Minibinder variants against a Bacteroidota/Chlorobiota group response regulator

Target response regulator: MSKILIAEDEVLMLKALEFKLKKDGYQVDVAADGRQAMEKVKSNTYDLILTDIMMPFVGGMEILSYIKNDPIKKSTPVLLISAVGLENVVLEGFHLGADDFIYKPFNLNELSVRIKRYIKQNVF

Starting minibinder: DDPIDPNESPEKQARKRMIQILAPILSIVLYIYEAAKAKAKKGSKKGKKLEKIAAAIAKGILATMQALDAANNQ

Computed backbone of the complex, before any changes:
């Protein structure tokens, strides 16, 4: 069972994402801010990290940088959730190694399809 | 995603279809909620009102989806 970290500081969005991804069959950890997210990425192994760019304390870009600068964790897919109009932040995120950007608004089913593409299949 | 199994009861199939319909609606309401919250943070009275309305709608949709899912997994 693939394990996903969701980092999102908006409670309603976090609960909606958690519901959807658990229904999709993933094990889901949640973080309500960037400090919790950073603690979890340092102490756990995930198959995918979904994080909002803008969060209190520690933002998604810092989490991305930590993951992609770690020789073991760098292979972990990191998907950033972004509001429209953050083009410079998006460009920096791709430079830092982000695997995808998901712009709000997004369909929860579309998000599920995108996540599935980044989680490695064990069959050939 | 929880695919529709034609061998399940009609009631279970209908609940799954309803969840599939509600999910994109929840996505739209959450977008409206976050946009309204940003305007409310800047002092907009209309933003504060819309934020509360959108939050209530999103909570209701999510609760409905959770109840439908729970009924299917009794």
């Amino acid at each position: 069972m693939s394990k996903i970290l969701i980092a999102e500081d908006e409670v309603l969005m976090l609960k909606a994402l958690e519901f959807k991804l658990k229904k999709d069959g993933y094990q889901v950890d949640v973080a309500a801010d960037g400090r919790q997210a950073m603690e979890k990425v340092k102490s756990n192994t995930y198959d995918l990290i979904l994080t909002d760019i803008m969060m209190p304390f520690v933002g998604g870009m810092e989490i991305l940088s930590y993951i992609k600068n770690d020789p073991i964790k760098k292979s972990t897919p990191v998907l950033l959730i972004s509001a429209v109009g953050l083009e410079n932040v998006v460009l920096e995120g791709f430079h830092l190694g982000a695997d995808d950007f998901i712009y709000k608004p997004f369909n929860l089913n579309e998000l599920s399809v995108r996540i599935k593409r980044y989680i490695k299949q064990n069959v050939f | 995603d929880d695919p529709i199994d034609p061998n399940e009861s009609p009631e279970k199939q209908a609940r799954k279809r309803m969840i599939q319909i509600l999910a994109p609606i929840l996505s739209i309401v959450l977008y409206i909620y976050e946009a309204a919250k940003a305007k409310a943070k800047k002092g907009s009275k209309k933003g504060k009102k819309l934020e509360k309305i959108a939050a209530a709608i999103a909570k209701g949709i999510l609760a409905t989806m959770q109840a439908l899912d729970a009924a299917n997994n009794q």

All structures and binding changes here are computed predictions, not measurements.

1. Problem: Would the L26M variant, in the binder's first helix, bind better or worse than the starting design, the initial reference? Solution: Neither; predicted binding is about the same. L26 only grazes target A16, and methionine brushes target L12 and A16 just as lightly. Trading one hydrophobic side chain for another seems to matter little with so slight a contact. L26 stays.

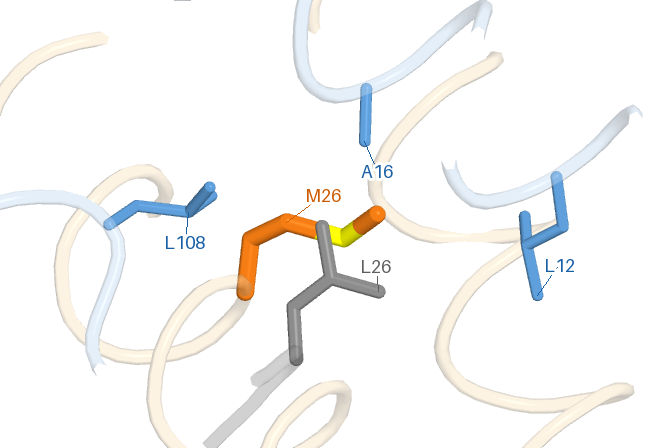
L26M beside target L12, A16 and L108, with the old side chain gray, the new one orange and target residues blue. In every panel, a dashed line is a polar contact in that particular model; the text follows the consensus of the predictions, so the two can differ.

2. Problem: What is the verdict on D69G, in the binder's second helix: tighter, looser or the same? Solution: Far looser, by prediction. D69 lies against target F19 and forms a salt bridge with target K23. Glycine has no side chain for either role and tends to destabilize helices. The variant cannot be placed reliably on the target, so these explanations are inferences. D69 stays.

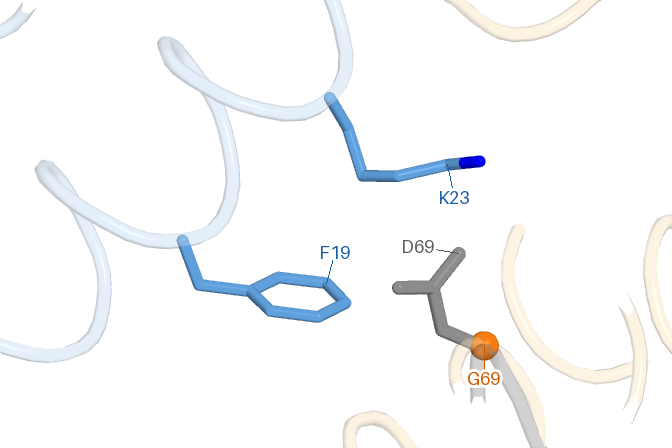
D69G laid onto the reference pose, with target F19 and K23.

3. Problem: Might D2Y, in the binder's opening loop, be expected to bind more poorly? Solution: Yes, poorer binding is expected. D2 both touches target K23 and pairs with its positive charge. Tyrosine still rests against that lysine but is neutral, which points to the lost salt bridge as the cost. The mutation is dropped.

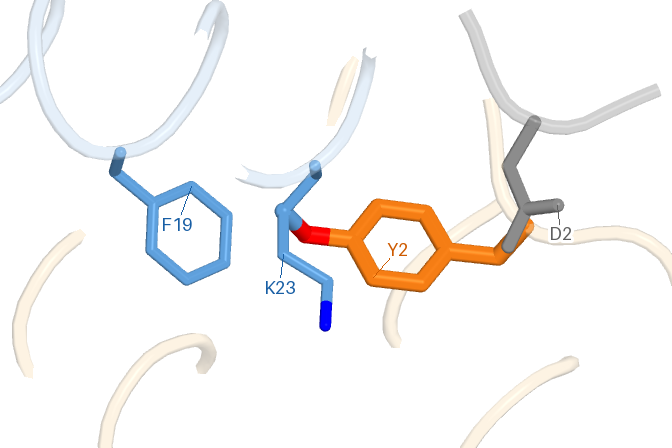
D2Y with target F19 and K23.

4. Problem: Would D69R, in the binder's second helix, bind better or worse than the reference? Solution: Far worse, the model predicts. The aspartate that pairs with target K23 and leans on target F19 gives way to a long, positive side chain. Repulsion from the lysine is plausible, though no dependable complex emerges to show it. The reference is unchanged.

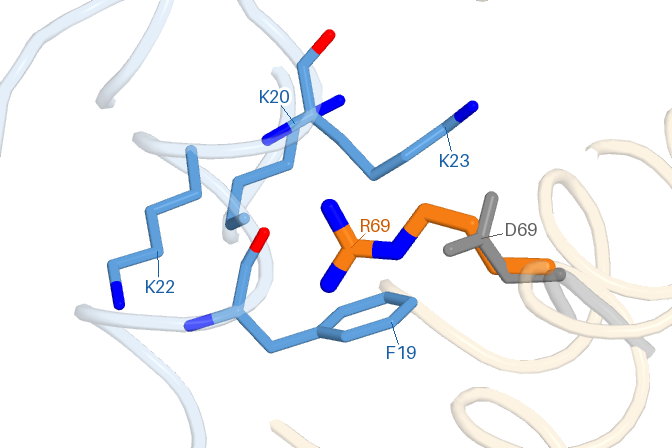
D69R superimposed on the reference pose, with target F19, K20, K22 and K23.

5. Problem: Does M65N, in the binder's second helix, give tighter, looser or the same binding? Solution: Much looser binding is predicted. M65 sits against the ring of target F19, a natural partner for a flexible, nonpolar side chain. Shorter, polar asparagine probably covers that ring poorly, but the variant's placement is too uncertain to tell. M65 is retained.

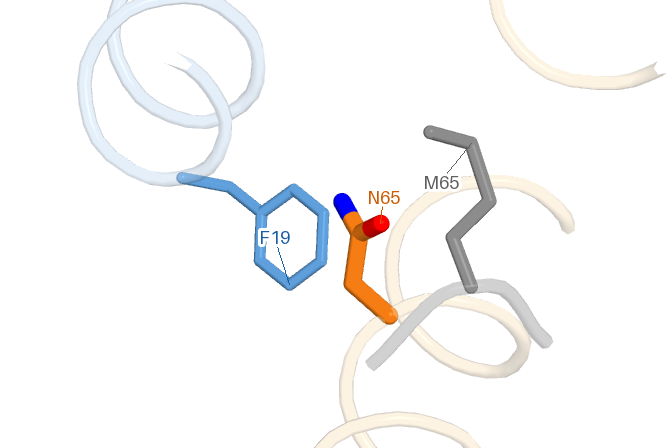
M65N overlaid on the reference pose, with target F19.

6. Problem: Might S27N, in the binder's first helix, weaken binding? Solution: No; it is predicted to bind better. S27 hydrogen-bonds to the backbone of target L108. Asparagine keeps that bond, nestles against L108 and adds a hydrogen bond to target N107. These gains apparently outweigh losses in the binder's loop, where D1 gives up a backbone hydrogen bond to target D24 and D2 stops packing against target K23. Binder K37 also nears the like charge of target K104. This variant becomes the reference.

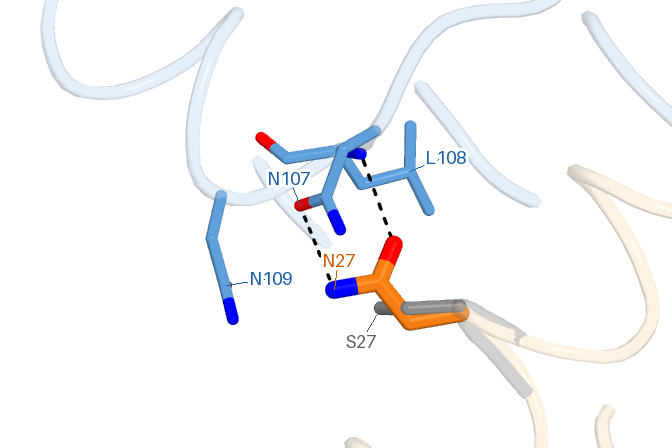
S27N with target N107, L108 and N109, the earlier binder laid onto the new pose.

7. Problem: With N27 present, would the binder loop mutation D2Y bind better or worse than the reference? Solution: Far worse, by prediction. Tyrosine touches and hydrogen-bonds to target K23, but this neutral contact seems a poor substitute for a salt bridge. Binder N27 also loses its bond to target N107, and binder L30 its contact with target M13, which may add to the cost. D2 stays.

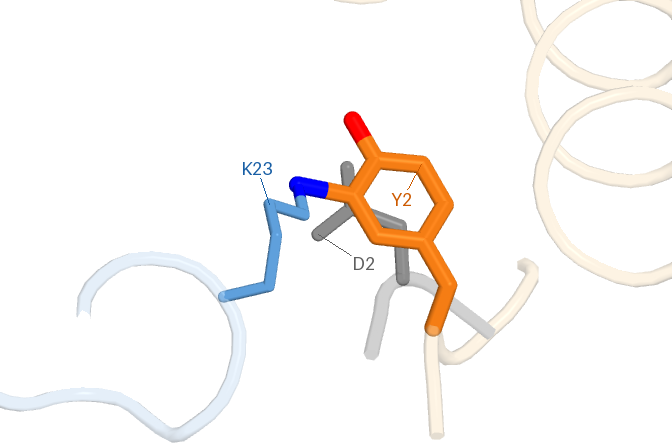
D2Y beside target K23.

8. Problem: What is the verdict on N27I, in the binder's first helix: tighter, looser or the same? Solution: Looser in the model. Isoleucine packs against target M13 and L108, but its side chain cannot hydrogen-bond to target N107 or the L108 backbone. Binder Y33 also loses its bond to target E10 and its contact with target L12. New contacts from binder D1 to target K20 and D24, and from binder L26 to target A16, apparently fail to compensate. The mutation is dropped.

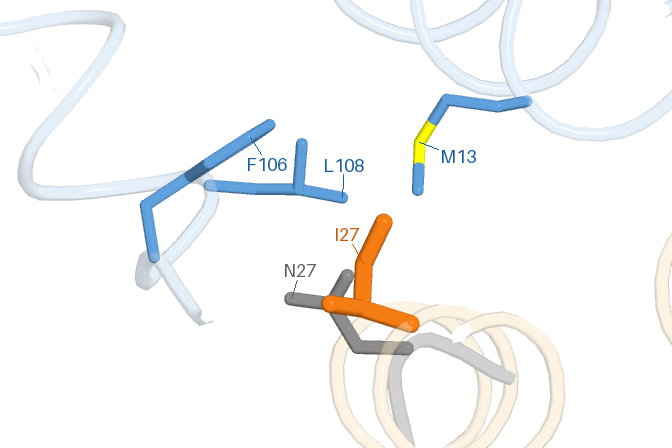
N27I with target M13, F106 and L108, the earlier binder laid onto the new pose.

9. Problem: Might A23M, in the binder's first helix, be expected to bind more poorly? Solution: No; better binding is expected. The small alanine has no consistent contact with the target, whereas methionine reaches target F19 and K20. The longer side chain probably buries more of the aromatic ring and the lysine's nonpolar stem. Binder E34 also comes close to the like charge of target E10. A23M joins N27 in the reference.

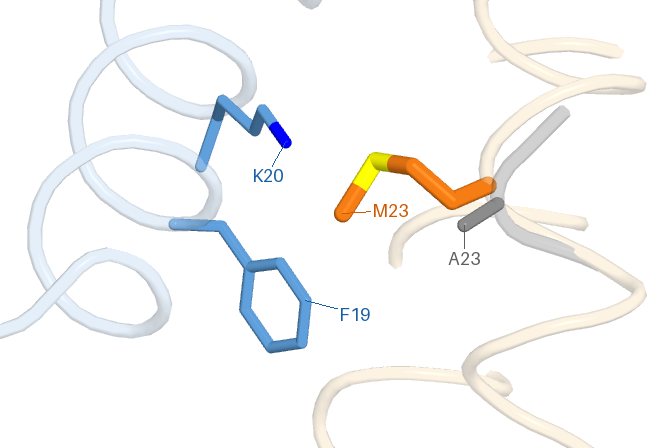
A23M with target F19 and K20.

10. Problem: Would D69N, in the binder's second helix, bind better or worse than the reference? Solution: It is predicted to bind far worse. Asparagine has nearly the shape of aspartate and still lies against target F19, but the salt bridge to target K23 becomes a neutral hydrogen bond. Together with the glycine and arginine variants, this suggests that the negative charge itself matters. D69 is kept.

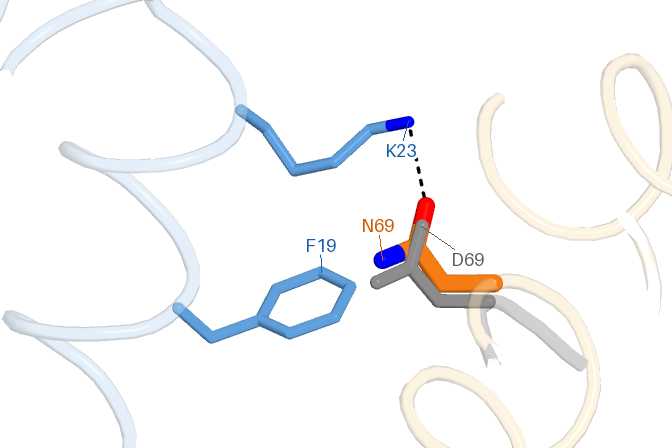
D69N with target F19 and K23.

11. Problem: Does N27S, restoring serine in the binder's first helix, give tighter, looser or the same binding? Solution: Tighter, by prediction. In the current reference, N27 no longer bonds to target N107. Serine makes that hydrogen bond while keeping the packing and backbone bond with target L108. Binder M23 also gains contact with target K23, and binder L26 with target L108. The order is the reverse of that in variant 6, so the better residue here seems to depend on whether binder M23 is present. The reference now carries S27 and M23.

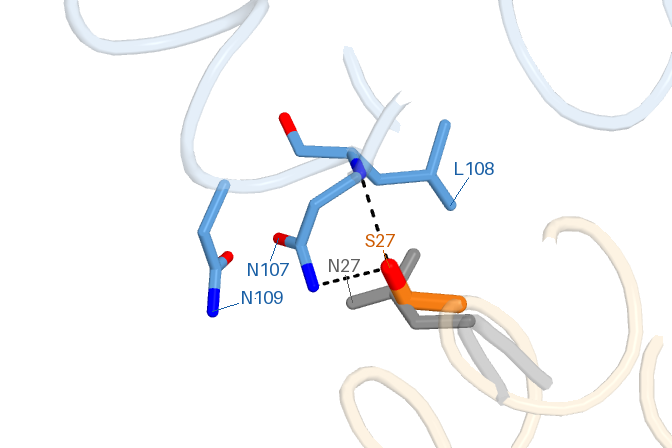
N27S with target N107, L108 and N109.

12. Problem: Might D1S, at the tip of the binder's opening loop, weaken binding? Solution: No; predicted binding is similar. D1 makes backbone hydrogen bonds with target K23 and D24. Serine keeps only the link to K23, which joins backbone to backbone and needs no particular side chain. The bonds to target D24 appear dispensable. D1 remains.

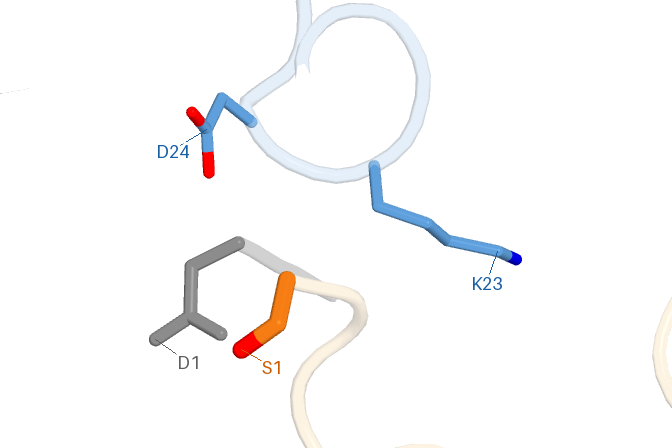
D1S with target K23 and D24.

13. Problem: Would D1Q, at the same binder position, bind better or worse than the reference? Solution: Neither; the prediction is about the same. Like serine, the longer glutamine holds the backbone bond to target K23 and lets go of target D24. Neither length nor charge seems important among these polar residues. The reference stands.

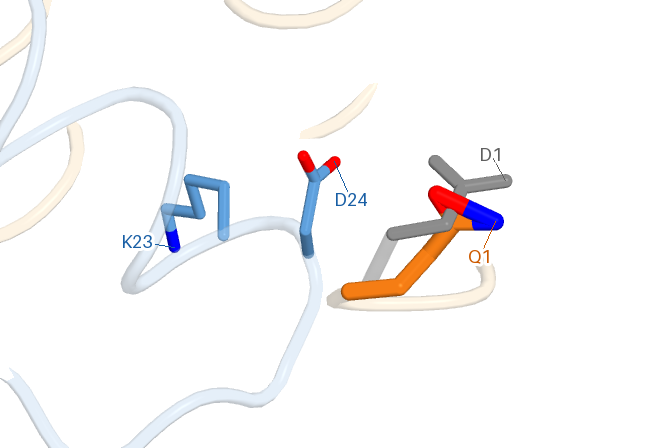
D1Q with target K23 and D24.

14. Problem: What is the verdict on E34Q, in the binder's first helix: tighter, looser or the same? Solution: Tighter binding is predicted. E34 touches target M13, K104 and P105 and forms a salt bridge with K104, but it also sits near the negative target E10. Glutamine gives up K104, keeps M13 and P105, and both packs against target F106 and hydrogen-bonds to its backbone. Relief from repulsion and an amide able to donate a hydrogen bond probably outweigh the lost bridge. Binder K37 is also no longer close to target K104, while binder L30 loses touch with target M13. E34Q enters the reference.

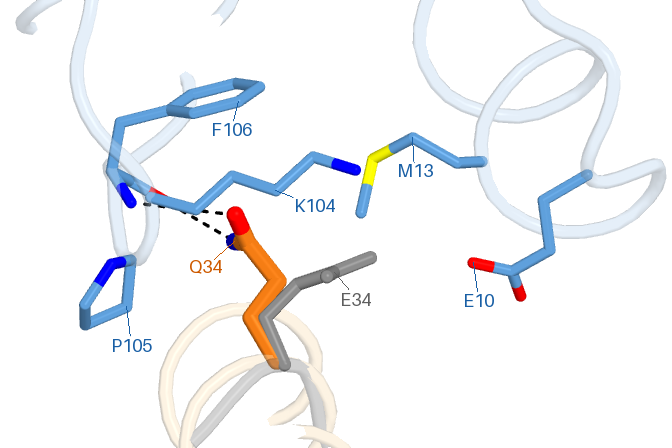
E34Q with target E10, M13, K104, P105 and F106.

15. Problem: Might Y31I, in the binder's first helix, be expected to bind more poorly? Solution: No; similar binding is expected. Tyrosine rests on the target loop at P105 and F106, and isoleucine covers both as well as target N107, so an aromatic ring seems unnecessary. Binder L30 regains target M13, while binder K59 and D69 lose packing against target L12 and K23, respectively. Y31 stays.

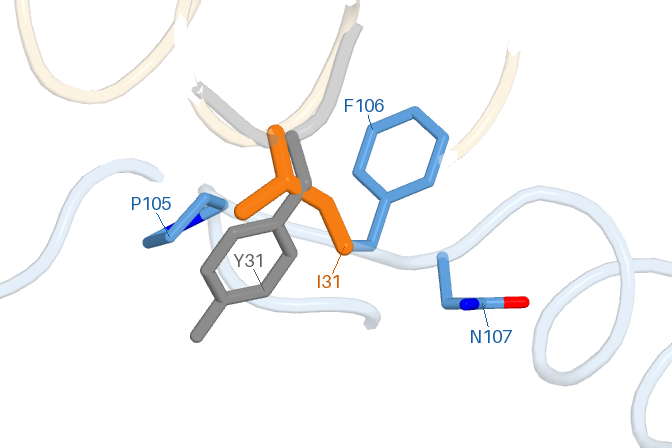
Y31I with target P105, F106 and N107.

16. Problem: With Q34 present, would the binder loop mutation D1S bind better or worse than the reference? Solution: Neither; computed binding is about level. The backbone bond to target K23 again survives and the one to target D24 disappears, supporting the view that this terminal side chain contributes little. D1 is retained.

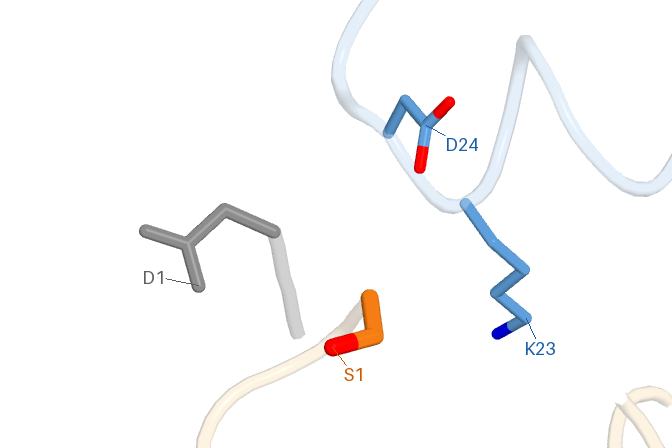
D1S beside target K23 and D24.

17. Problem: Does S27L, in the binder's first helix, give tighter, looser or the same binding? Solution: Looser, the model predicts. Leucine touches target L108 and N109 but forfeits the hydrogen bond to the L108 backbone. Binder Y33 and A35 gain contact with target M13 and P105, while the losses include binder K37's salt bridge to target E10 and binder L26's contact with target L108. As with isoleucine, nonpolar packing seems unable to replace the polar link. S27 stays.

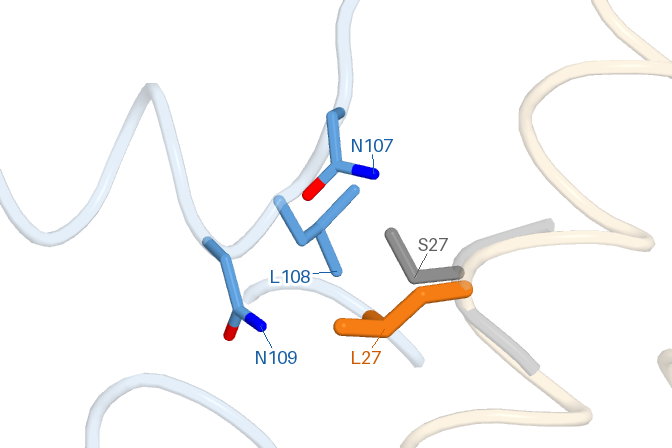
S27L with target N107, L108 and N109.

18. Problem: Might I19V, in the binder's first helix, weaken binding? Solution: No; binding is predicted to be similar. Valine is one carbon smaller than isoleucine yet still reaches target F19, and binder L30 picks up contact with target M13. Either branched, nonpolar residue appears adequate beside the ring. The reference keeps I19.

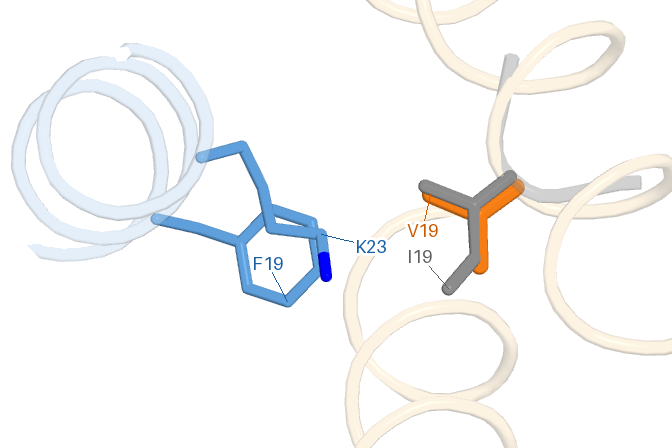
I19V with target F19 and K23.

19. Problem: Would M65W, in the binder's second helix, bind better or worse than the reference? Solution: Far worse, by prediction. Tryptophan extends methionine's contact with target F19 to target K20 and K23. However, binder I19 loses target F19, binder K59 loses target L12, and binder D1 loses its backbone bond to target K23. The bulky ring may push neighboring parts of the interface out of place. M65 is kept.

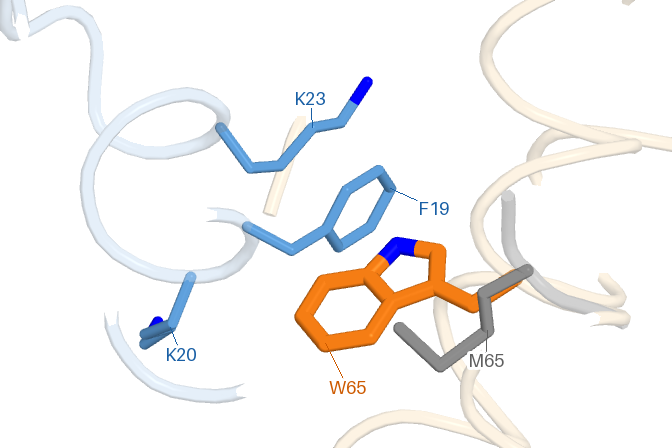
M65W with target F19, K20 and K23.

The best design overall is variant 14, which differs from the start by A23M and E34Q and is predicted to bind far better, with a confidently modelled interface.

Final minibinder: DDPIDPNESPEKQARKRMIQILMPILSIVLYIYQAAKAKAKKGSKKGKKLEKIAAAIAKGILATMQALDAANNQ

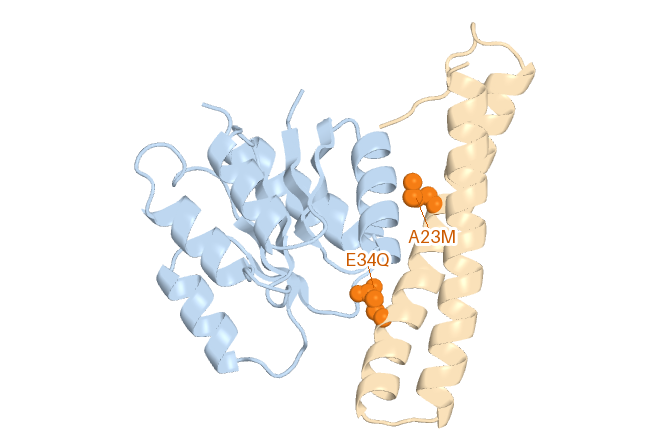
The whole final complex, with the target pale blue, the binder pale orange, and the side chains from A23M and E34Q as orange spheres.

What does this target want from a binder? Around target F19, the predictions favor nonpolar side chains of moderate size, supplied by binder I19, M23, L62 and M65. Methionine outperforms alanine at binder position 23, and both polar asparagine and bulky tryptophan at 65. Next to this patch, target K23 calls for negative charges at binder positions 2 and 69, where even neutral residues that hydrogen-bond to it fall well short.

Along the target stretch from P105 to L108, the predictions favor neutral, polar side chains that bond to the backbone: glutamine at binder position 34, and serine at 27 when M23 is present. Binder L26, L30 and Y31 pack around these bonds, while binder Y33 and K37 engage target E10. Binder positions 1, 19, 26 and 31 tolerate the substitutions tried. The changes to avoid, by these predictions, are removing either acid facing target K23, placing an acid at 34 near target E10, putting leucine or isoleucine at 27, and making 65 short and polar or much larger.